Biochemist: The target is the protein translation factor SUI1 homolog: MPRIVNPLDEMLFKEVLKEQQRIRVYTERARYGKIKTIIEGIDEKEFDLEEIAKKLKAKLACGGTAKNGRIELQGDHRDRIKKLLAELGFSEDLIEVE

The starting binder is a nanobody, numbered sequentially along its chain: QVQLVESGGRLVQTGGSLRLSCAASGDLFRIIFRGWFRQAPGKEREFVAAIHVLPPRTYYADSVAGRFTISRDNAKNTVALQMNSLKPEDTAIYYCAARLVDSEGNDWDYWGQGTQVTVSS

Predicted structure:
Amino acid sequence: MPRIVNPLDEMLFKEVLKEQQRIRVYTERARYGKIKTIIEGIDEKEFDLEEIAKKLKAKLACGGTAKNGRIELQGDHRDRIKKLLAELGFSEDLIEVE
Amino acid sequence: QVQLVESGGRLVQTGGSLRLSCAASGDLFRIIFRGWFRQAPGKEREFVAAIHVLPPRTYYADSVAGRFTISRDNAKNTVALQMNSLKPEDTAIYYCAARLVDSEGNDWDYWGQGTQVTVSS
């Protein structure tokens, strides 16, 4: 029998894809003079942007949505977003906050 | 902190089915895997099934593949294990577990109390 490969070890190799995502974070004006934070660059073919948005909204206690390949969050969250994305496994070195 | 609570374990006949549930509470932000392990009397705890959160994917031990299905419900705070075609060798205490994004090695960070599954002949 070959060496037993722990399924967990195989699952951990899948985290490499997160480390390769190049992410931009910036703000846009929203209705009524409000600001929204845009997260762009996460490959929606590989990641469920709605799930990521749900996690970020809960942590930041804000509204938002995922559509058109982007995550949009109500408010200006540029001061926290890099750390939060890193806590989800994305590489800080590839996250540019503008 | 994360708390995990299993439910649904009981006595069933060989060939029967059973659904286990694991409720999670607390700060789930950094959880990247939810899963099930089991421990039969006199044996080491073994992996049963896991679900990876980002990207979504399921994993199964060879001994249960095709018979067990792990899933997350609509709330995403509950993970279930549907166990079909049960055999006496599936008898064990079943533990749900959760793993953080930055955990090292094969250890999981949070564990439930366990729920007993007994499969009679």
């Amino acid at each position: 029998m070959p060496r037993i490969v722990n399924p967990l070890d195989e699952m951990l190799f899948k985290e490499v894809l997160k480390e390769q995502q190049r992410i931009r974070v910036y703000t846009e004006r929203a209705r009524y003079g409000k600001i929204k934070t845009i997260i762009e660059g996460i490959d929606e073919k590989e990641f469920d942007l709605e799930e990521i948005a749900k996690k970020l909204k809960a942590k930041l206690a804000c509204g938002g949505t995922a559509k058109n390949g982007r995550i949009e969050l109500q408010g200006d969250h540029r001061d926290r977003i890099k750390k939060l994305l890193a806590e989800l496994g994305f590489s800080e070195d590839l996250i540019e906050v503008e | 902190q994360v708390q995990l609570v299993e439910s649904g374990g009981r006595l069933v006949q060989t060939g029967g089915s059973l659904r286990l549930s694991c409720a999670a509470s607390g700060d789930l932000f950094r959880i990247i895997f939810r899963g099930w392990f089991r421990q039969a009397p006199g044996k080491e705890r073994e992996f049963v099934a896991a679900i990876h959160v980002l990207p979504p994917r399921t994993y199964y031990a060879d001994s249960v593949a095709g018979r067990f299905t792990i899933s997350r419900d609509n709330a995403k705070n509950t993970v279930a294990l549907q166990m079909n075609s049960l055999k006496p060798e599936d008898t064990a205490i079943y533990y749900c577990a959760a793993r953080l994004v930055d955990s090292e090695g094969n250890d999981w960070d949070y564990w439930g109390q366990g729920t007993q599954v007994t499969v009679s002949s």

What is the site like?

Structural biologist: It spans target helices and loops, mixing nonpolar residues such as Phe13 and Leu88 with charged ones such as Asp9 and Lys55. All structures and outcomes here come from prediction, so real binding may differ. The starting design, our current lead, has no reliable pose, so its contacts are unknown.

Biochemist: The first trial combines p.Phe29Glu in CDR1 with p.Leu54Lys and p.Tyr59Phe in CDR2. In which direction do they push binding?

Structural biologist: Downward, in the prediction. Two nonpolar side chains become charged, but no dependable pose emerges to explain the loss.

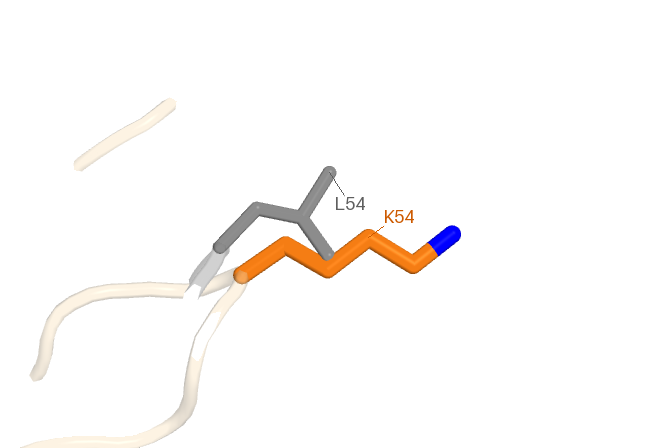
The p.Leu54Lys edit, with the old binder overlaid on the new pose and no target residue nearby; close-ups show old side chains gray, new ones orange and target residues blue. Each close-up shows one of several predicted models, with close polar atoms joined by dashes; the discussion ignores those that don't recur across predictions.

Biochemist: Does a variant with p.Ile31Gln in CDR1, plus p.Asn106His and p.Trp108Leu in CDR3, show enhanced affinity?

Structural biologist: No, predicted affinity is diminished, and its placement remains uncertain.

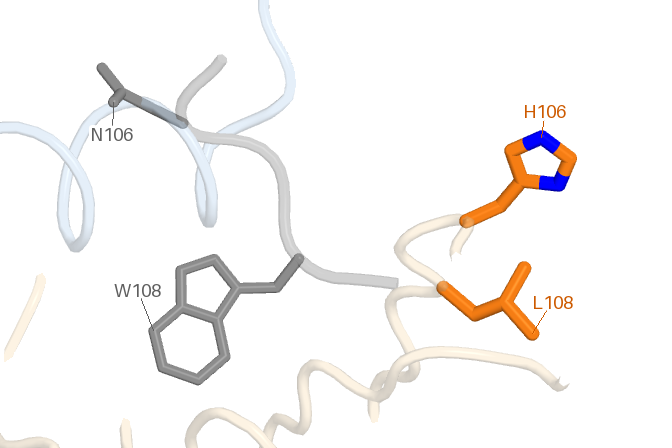
The p.Asn106His and p.Trp108Leu edits, with no target residue in range.

Biochemist: Suppose p.Phe29Trp, p.His52Phe and p.Trp108Glu were present, one in each CDR. Would this be a poorer binder?

Structural biologist: Yes, a poorer one is expected, again without trustworthy contacts to interpret.

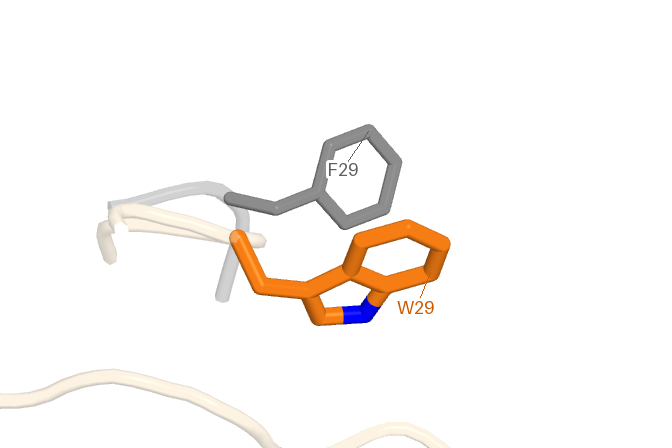
The p.Phe29Trp edit, with no target residue nearby.

Biochemist: Were the binder to carry only p.Phe29Leu, how would it fare?

Structural biologist: Likely worse than the current lead, by prediction. Leucine keeps the nonpolar character, so the ring's size or shape may matter, though no firm pose supports that.

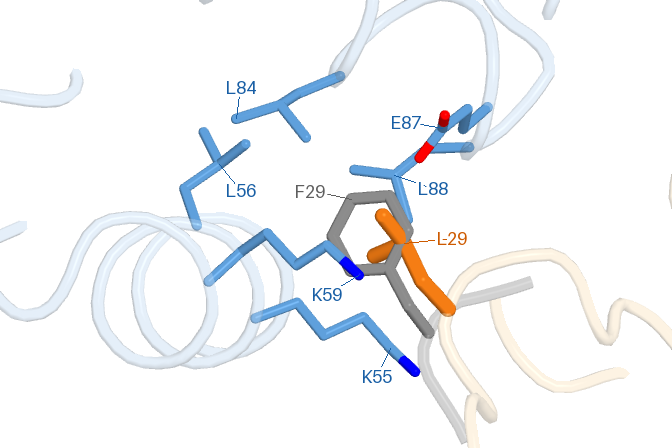
The p.Phe29Leu edit among target Lys55, Leu56, Lys59, Leu84, Glu87 and Leu88.

Biochemist: Which way does affinity move with p.Phe33Ile in CDR1, and p.Arg99Ile and p.Trp108Met in CDR3?

Structural biologist: Downward, as computed. Two aromatic side chains and a positive charge go together, and the unsettled pose cannot separate their effects.

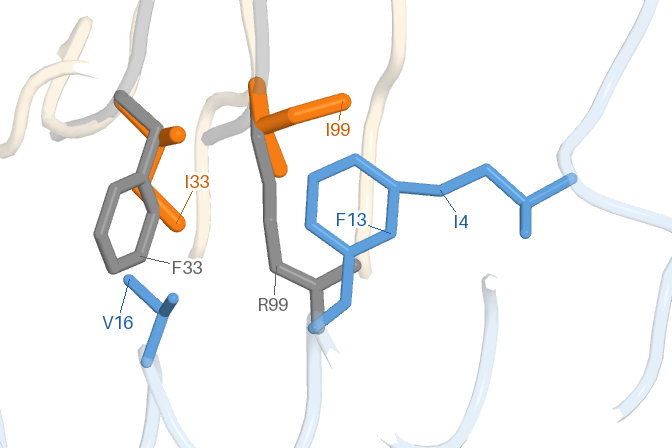
The p.Phe33Ile and p.Arg99Ile edits with target Ile4, Phe13 and Val16.

Biochemist: Do p.Phe29Met, p.Phe33Met and p.Trp108Leu together raise, lower or preserve binding?

Structural biologist: They lower predicted binding. Swapping these rings for aliphatic chains leaves the docking unresolved.

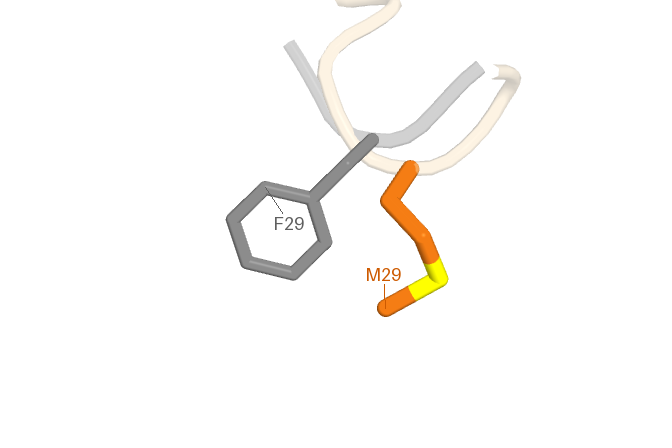
The p.Phe29Met edit, with no target residue close by.

Biochemist: In which direction do the polar replacements p.Phe29Glu and p.Leu54Gln push binding?

Structural biologist: Downward, in the model. Losing nonpolar surface could be costly, but there is no credible interface to check.

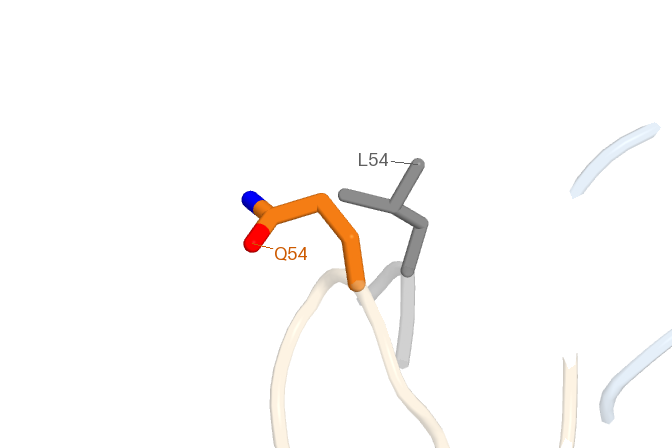
The p.Leu54Gln edit, with no target residue in range.

Biochemist: Is affinity enhanced by p.Asp27Ser and p.Phe29Ile in CDR1, with p.Gly105Phe in CDR3?

Structural biologist: No, it is computed to be diminished, with the pose still uncertain. Every variant replacing binder Phe29 has lost ground, although only the leucine edit came alone.

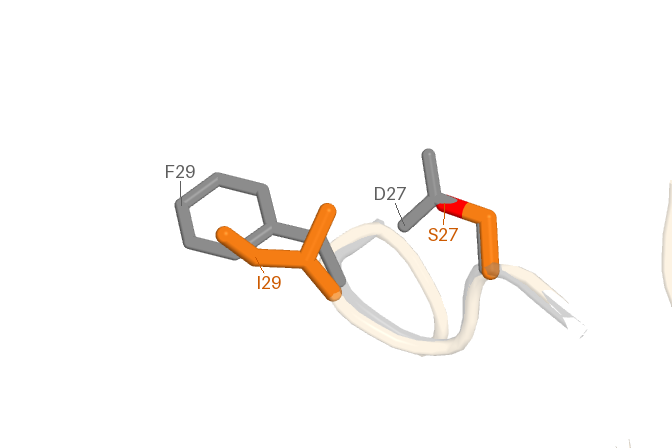
The p.Phe29Ile and p.Asp27Ser edits, with no target residue nearby.

Biochemist: Suppose we had p.Phe33Trp and p.Arg99Asn, a larger ring and one less charge. A poorer binder?

Structural biologist: Yes, poorer in the prediction, with no reliable contacts to say why. The starting design remains the current lead.

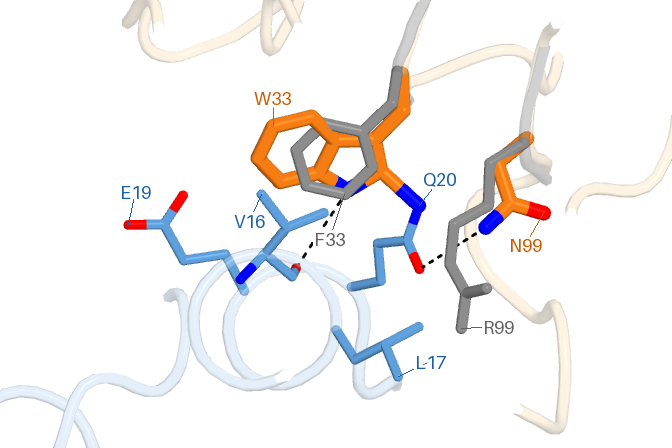
The p.Phe33Trp and p.Arg99Asn edits with target Val16, Leu17, Glu19 and Gln20.

Biochemist: Binder Asn106, in CDR3, has no known partner. Were the binder to carry p.Asn106Asp, how would it fare?

Structural biologist: Far better, the prediction says, and this becomes the current lead. A defined pose appears, with the aspartate just grazing target Asn6 and Leu8. Such light contact doesn't explain so large a gain. Aspartate is about the size of asparagine, so its charge may favor a useful loop conformation.

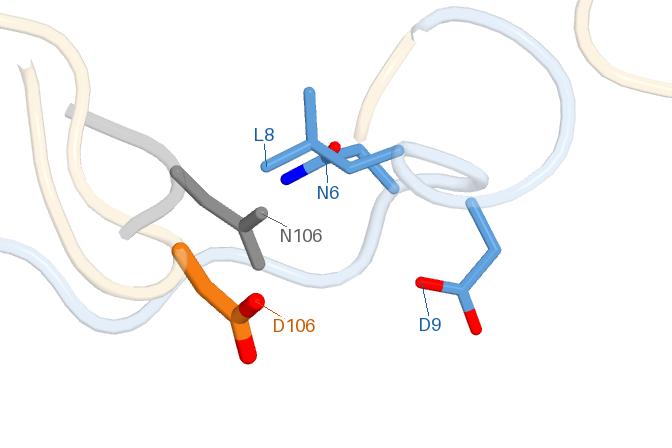
The p.Asn106Asp edit beside target Asn6, Leu8 and Asp9.

Biochemist: Next come p.Arg30Leu and p.Ile31Val in CDR1, with p.Pro55Leu in CDR2. Which way does affinity move?

Structural biologist: Beforehand, binder Arg30 rests against target Glu87, binder Ile31 has no steady partner, and binder Pro55 lies on target Lys14 and Phe47. Predicted affinity moves upward, and all three edits join the current lead.

The pose shifts. Binder Leu30 still meets target Glu87, while binder Leu55 sits against target Phe13 and Phe47. Binder Leu28, Phe29 and Val31 gain backbone hydrogen bonds to target Lys55. Binder Ile32 leaves target Glu15, and binder Phe33 trades target Met11 and Leu12 for Asp9. Leucine plausibly suits the aromatic patch and CDR1 looks better anchored, but no edit can be credited alone.

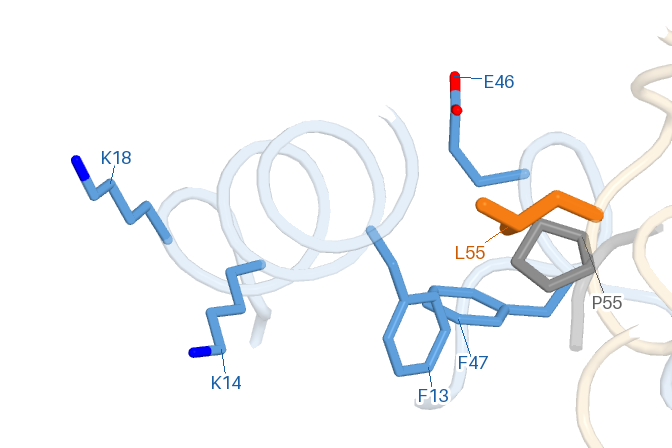
The p.Pro55Leu edit with target Phe13, Lys14, Lys18, Glu46 and Phe47.

Biochemist: Do p.Leu54Glu and p.Thr58Trp, both in CDR2, raise, lower or preserve binding?

Structural biologist: Binder Leu54 nestles against target Phe13, Glu51 and Lys55, with a main-chain hydrogen bond to target Asp48; binder Thr58 has no regular contact. The pair lowers predicted binding.

The glutamate keeps that hydrogen bond and forms salt bridges with target Lys18 and Lys55, while the tryptophan finds no lasting partner. The pose shifts, bringing binder Phe33 to target Met11 and binder Phe47 to target Pro7. However, binder Leu28, Phe33 and Leu55 lose target Lys55, Asp9 and Phe13, respectively. Salt bridges apparently don't repay the lost packing, though the tryptophan may share the blame.

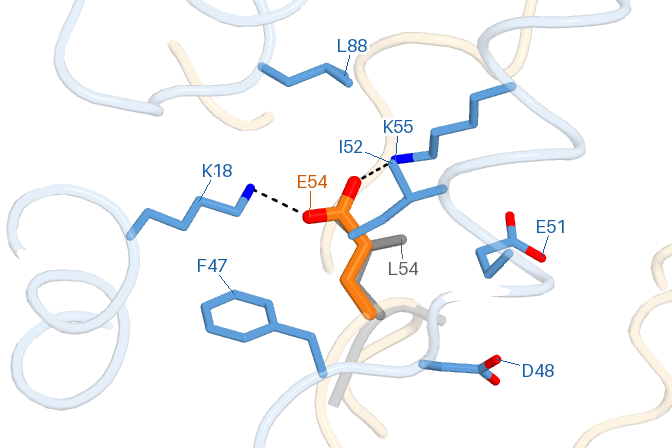
The p.Leu54Glu edit with target Lys18, Phe47, Asp48, Glu51, Ile52 and Lys55.

Biochemist: In CDR1, Leu30 leans on target Glu87, and binder Phe33 on target Asp9. In which direction do p.Leu30Val and p.Phe33Thr push binding?

Structural biologist: Downward, as modelled. Valine only brushes target Glu87, and threonine makes no steady contact. The shorter side chains probably cannot reach, and that seems to outweigh new contacts from binder Phe29, Arg57 and Tyr59 to target Leu56, Glu46 and Leu8, respectively.

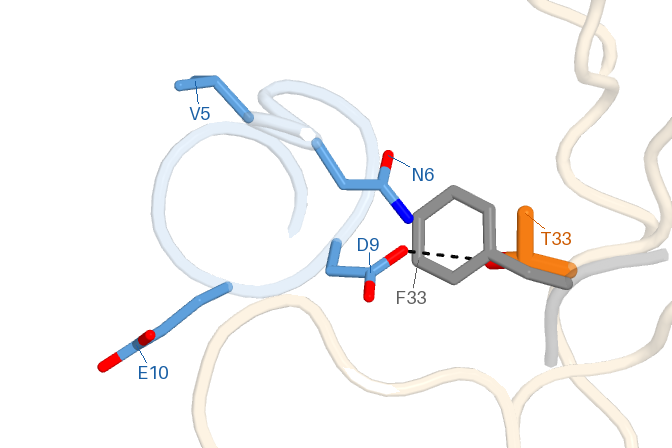
The p.Phe33Thr edit near target Val5, Asn6, Asp9 and Glu10.

Biochemist: Binder Tyr59 also lies against target Asp9. Does combining p.Leu30Phe, p.Phe33Gln and p.Tyr59Thr enhance affinity?

Structural biologist: No, the expected affinity is diminished. Phenylalanine maintains the contact with target Glu87, but glutamine and threonine hardly reach target Asp9. Removing both broad rings from that spot is a plausible cause.

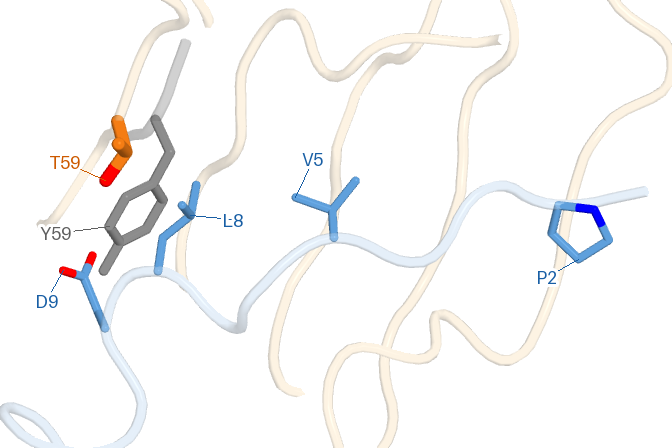
The p.Tyr59Thr edit near target Pro2, Val5, Leu8 and Asp9.

Biochemist: Suppose p.Leu54Gly and p.Tyr59Phe were present, altering residues that touch target Phe13, Glu51, Lys55 and Asp9. A poorer binder?

Structural biologist: Yes, far poorer in the prediction, and the pose is no longer reliable. Glycine removes a well-packed side chain and may loosen CDR2. That looks more disruptive than losing tyrosine's hydroxyl, but this trial cannot separate them.

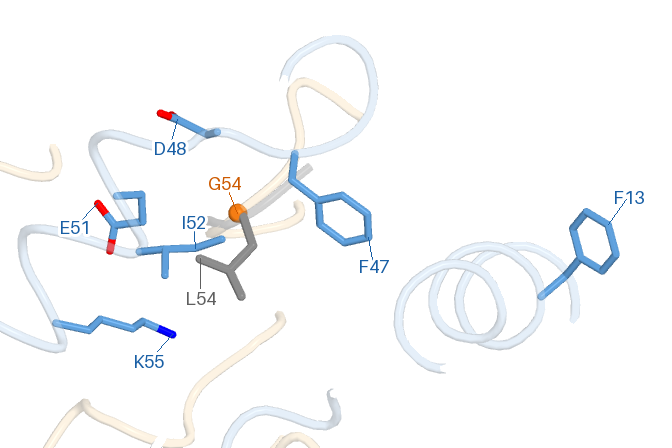
The p.Leu54Gly edit with target Phe13, Phe47, Asp48, Glu51, Ile52 and Lys55.

Biochemist: Were the binder to carry just p.Leu54Lys, changing that same packed leucine, how would it fare?

Structural biologist: Far worse than the current lead, by prediction, with no dependable pose. This isolates the position. A charge probably fits badly against target Phe13, and a positive one may also be repelled by target Lys55. A preference for nonpolar bulk would fit the glutamate, glutamine and glycine variants too.

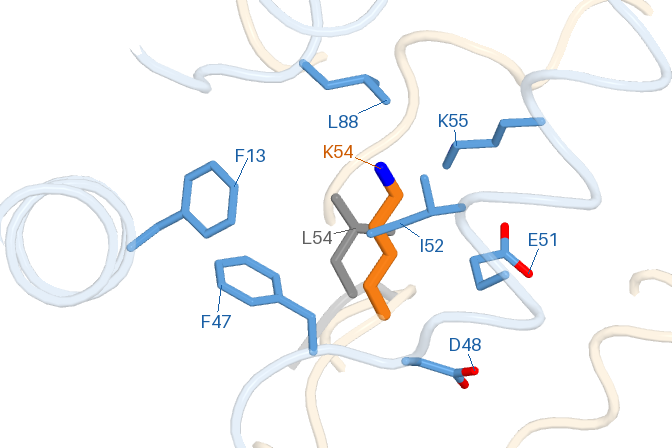
The p.Leu54Lys variant overlaid on the earlier pose, with target Phe13, Phe47, Asp48, Glu51, Ile52 and Lys55.

Biochemist: Which way does affinity move with p.Leu54Ile and p.Pro56Phe?

Structural biologist: The leucine has the contacts just described, while binder Pro56, also in CDR2, only skims target Glu46. Computed affinity moves upward, making this the current lead.

Isoleucine keeps leucine's contacts and adds target Ile52. Phenylalanine spreads along the target loop from Lys45 to Asp48 and forms a main-chain hydrogen bond with target Glu46. Binder Arg57 gains a salt bridge to that glutamate and binder Val101 reaches target Leu88, though binder Asp27 loses its salt bridge to target Lys59. Fuller packing probably helps, as may the backbone NH that proline lacks, but the edits share the credit.

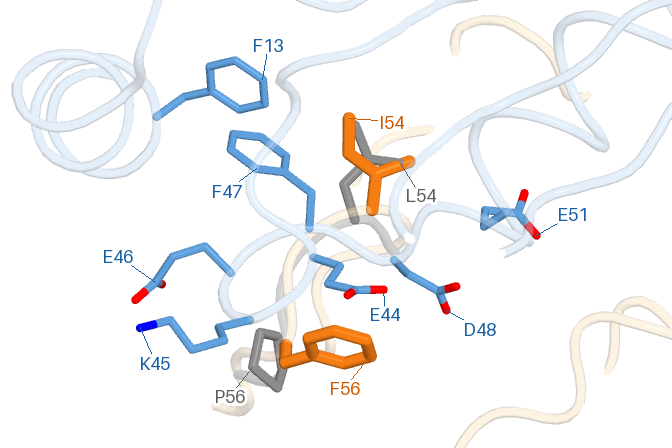
The p.Leu54Ile and p.Pro56Phe edits with target Phe13, Glu44, Lys45, Glu46, Phe47, Asp48 and Glu51.

Biochemist: Binder Leu28, in CDR1, has a backbone hydrogen bond to target Lys55. Does p.Leu28Ile raise, lower or preserve binding?

Structural biologist: It lowers predicted binding. The hydrogen bond survives, but the pose shifts: binder Arg45 and Trp111 lose target Pro2, and binder Phe56 loses target Lys45. Branching nearer the backbone may reshape CDR1, though the local contacts don't explain it.

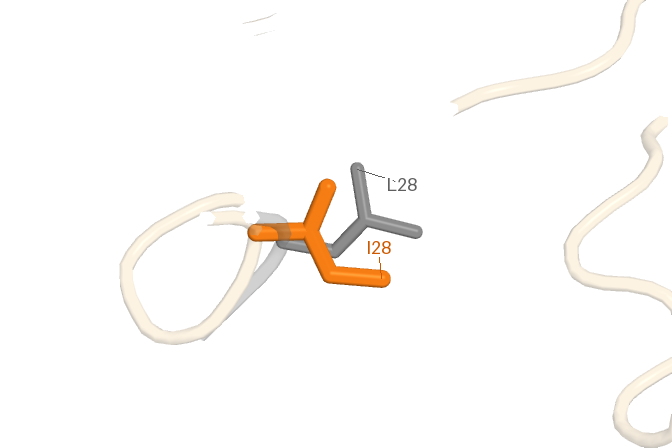
The p.Leu28Ile edit, with no target residue close enough to draw.

Biochemist: Which design is best overall?

Structural biologist: The one carrying p.Arg30Leu, p.Ile31Val, p.Leu54Ile, p.Pro55Leu, p.Pro56Phe and p.Asn106Asp. It is predicted to bind far better than the start, with a well-defined interface: QVQLVESGGRLVQTGGSLRLSCAASGDLFLVIFRGWFRQAPGKEREFVAAIHVILFRTYYADSVAGRFTISRDNAKNTVALQMNSLKPEDTAIYYCAARLVDSEGDDWDYWGQGTQVTVSS

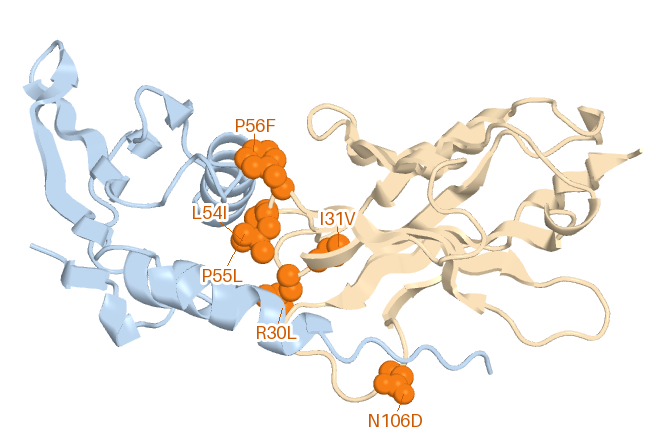
The final complex, target pale blue and binder pale orange, with side chains that differ from the start as orange spheres.

Biochemist: So what does this target want from a binder?

Structural biologist: The predictions favor a nonpolar CDR2: isoleucine or leucine at binder position 54 against target Phe13, leucine at 55 against target Leu12, Phe13, Val16 and Phe47, and phenylalanine at 56 along the target's Lys45 to Asp48 loop.

In CDR1, they favor backbone hydrogen bonds to target Lys55, leucine at 28, and Phe29 against target Leu84 and Leu88. Rings at binder positions 33 and 59 cover target Asp9 and Leu12, respectively. Aspartate at binder position 106 gives the clearest single-edit gain and ends up against target Ile4 and Val5.

Binder Arg57, Arg72 and Arg99 pair with target Glu46, Asp48 and Asp9, respectively, while framework Phe37, Arg45, Phe47 and Trp111 hold the target's N-terminus, though none is tested alone. The predictions argue against charged, polar or missing side chains at binder position 54, replacing Phe29, shrinking the rings at 33 and 59, and isoleucine at 28.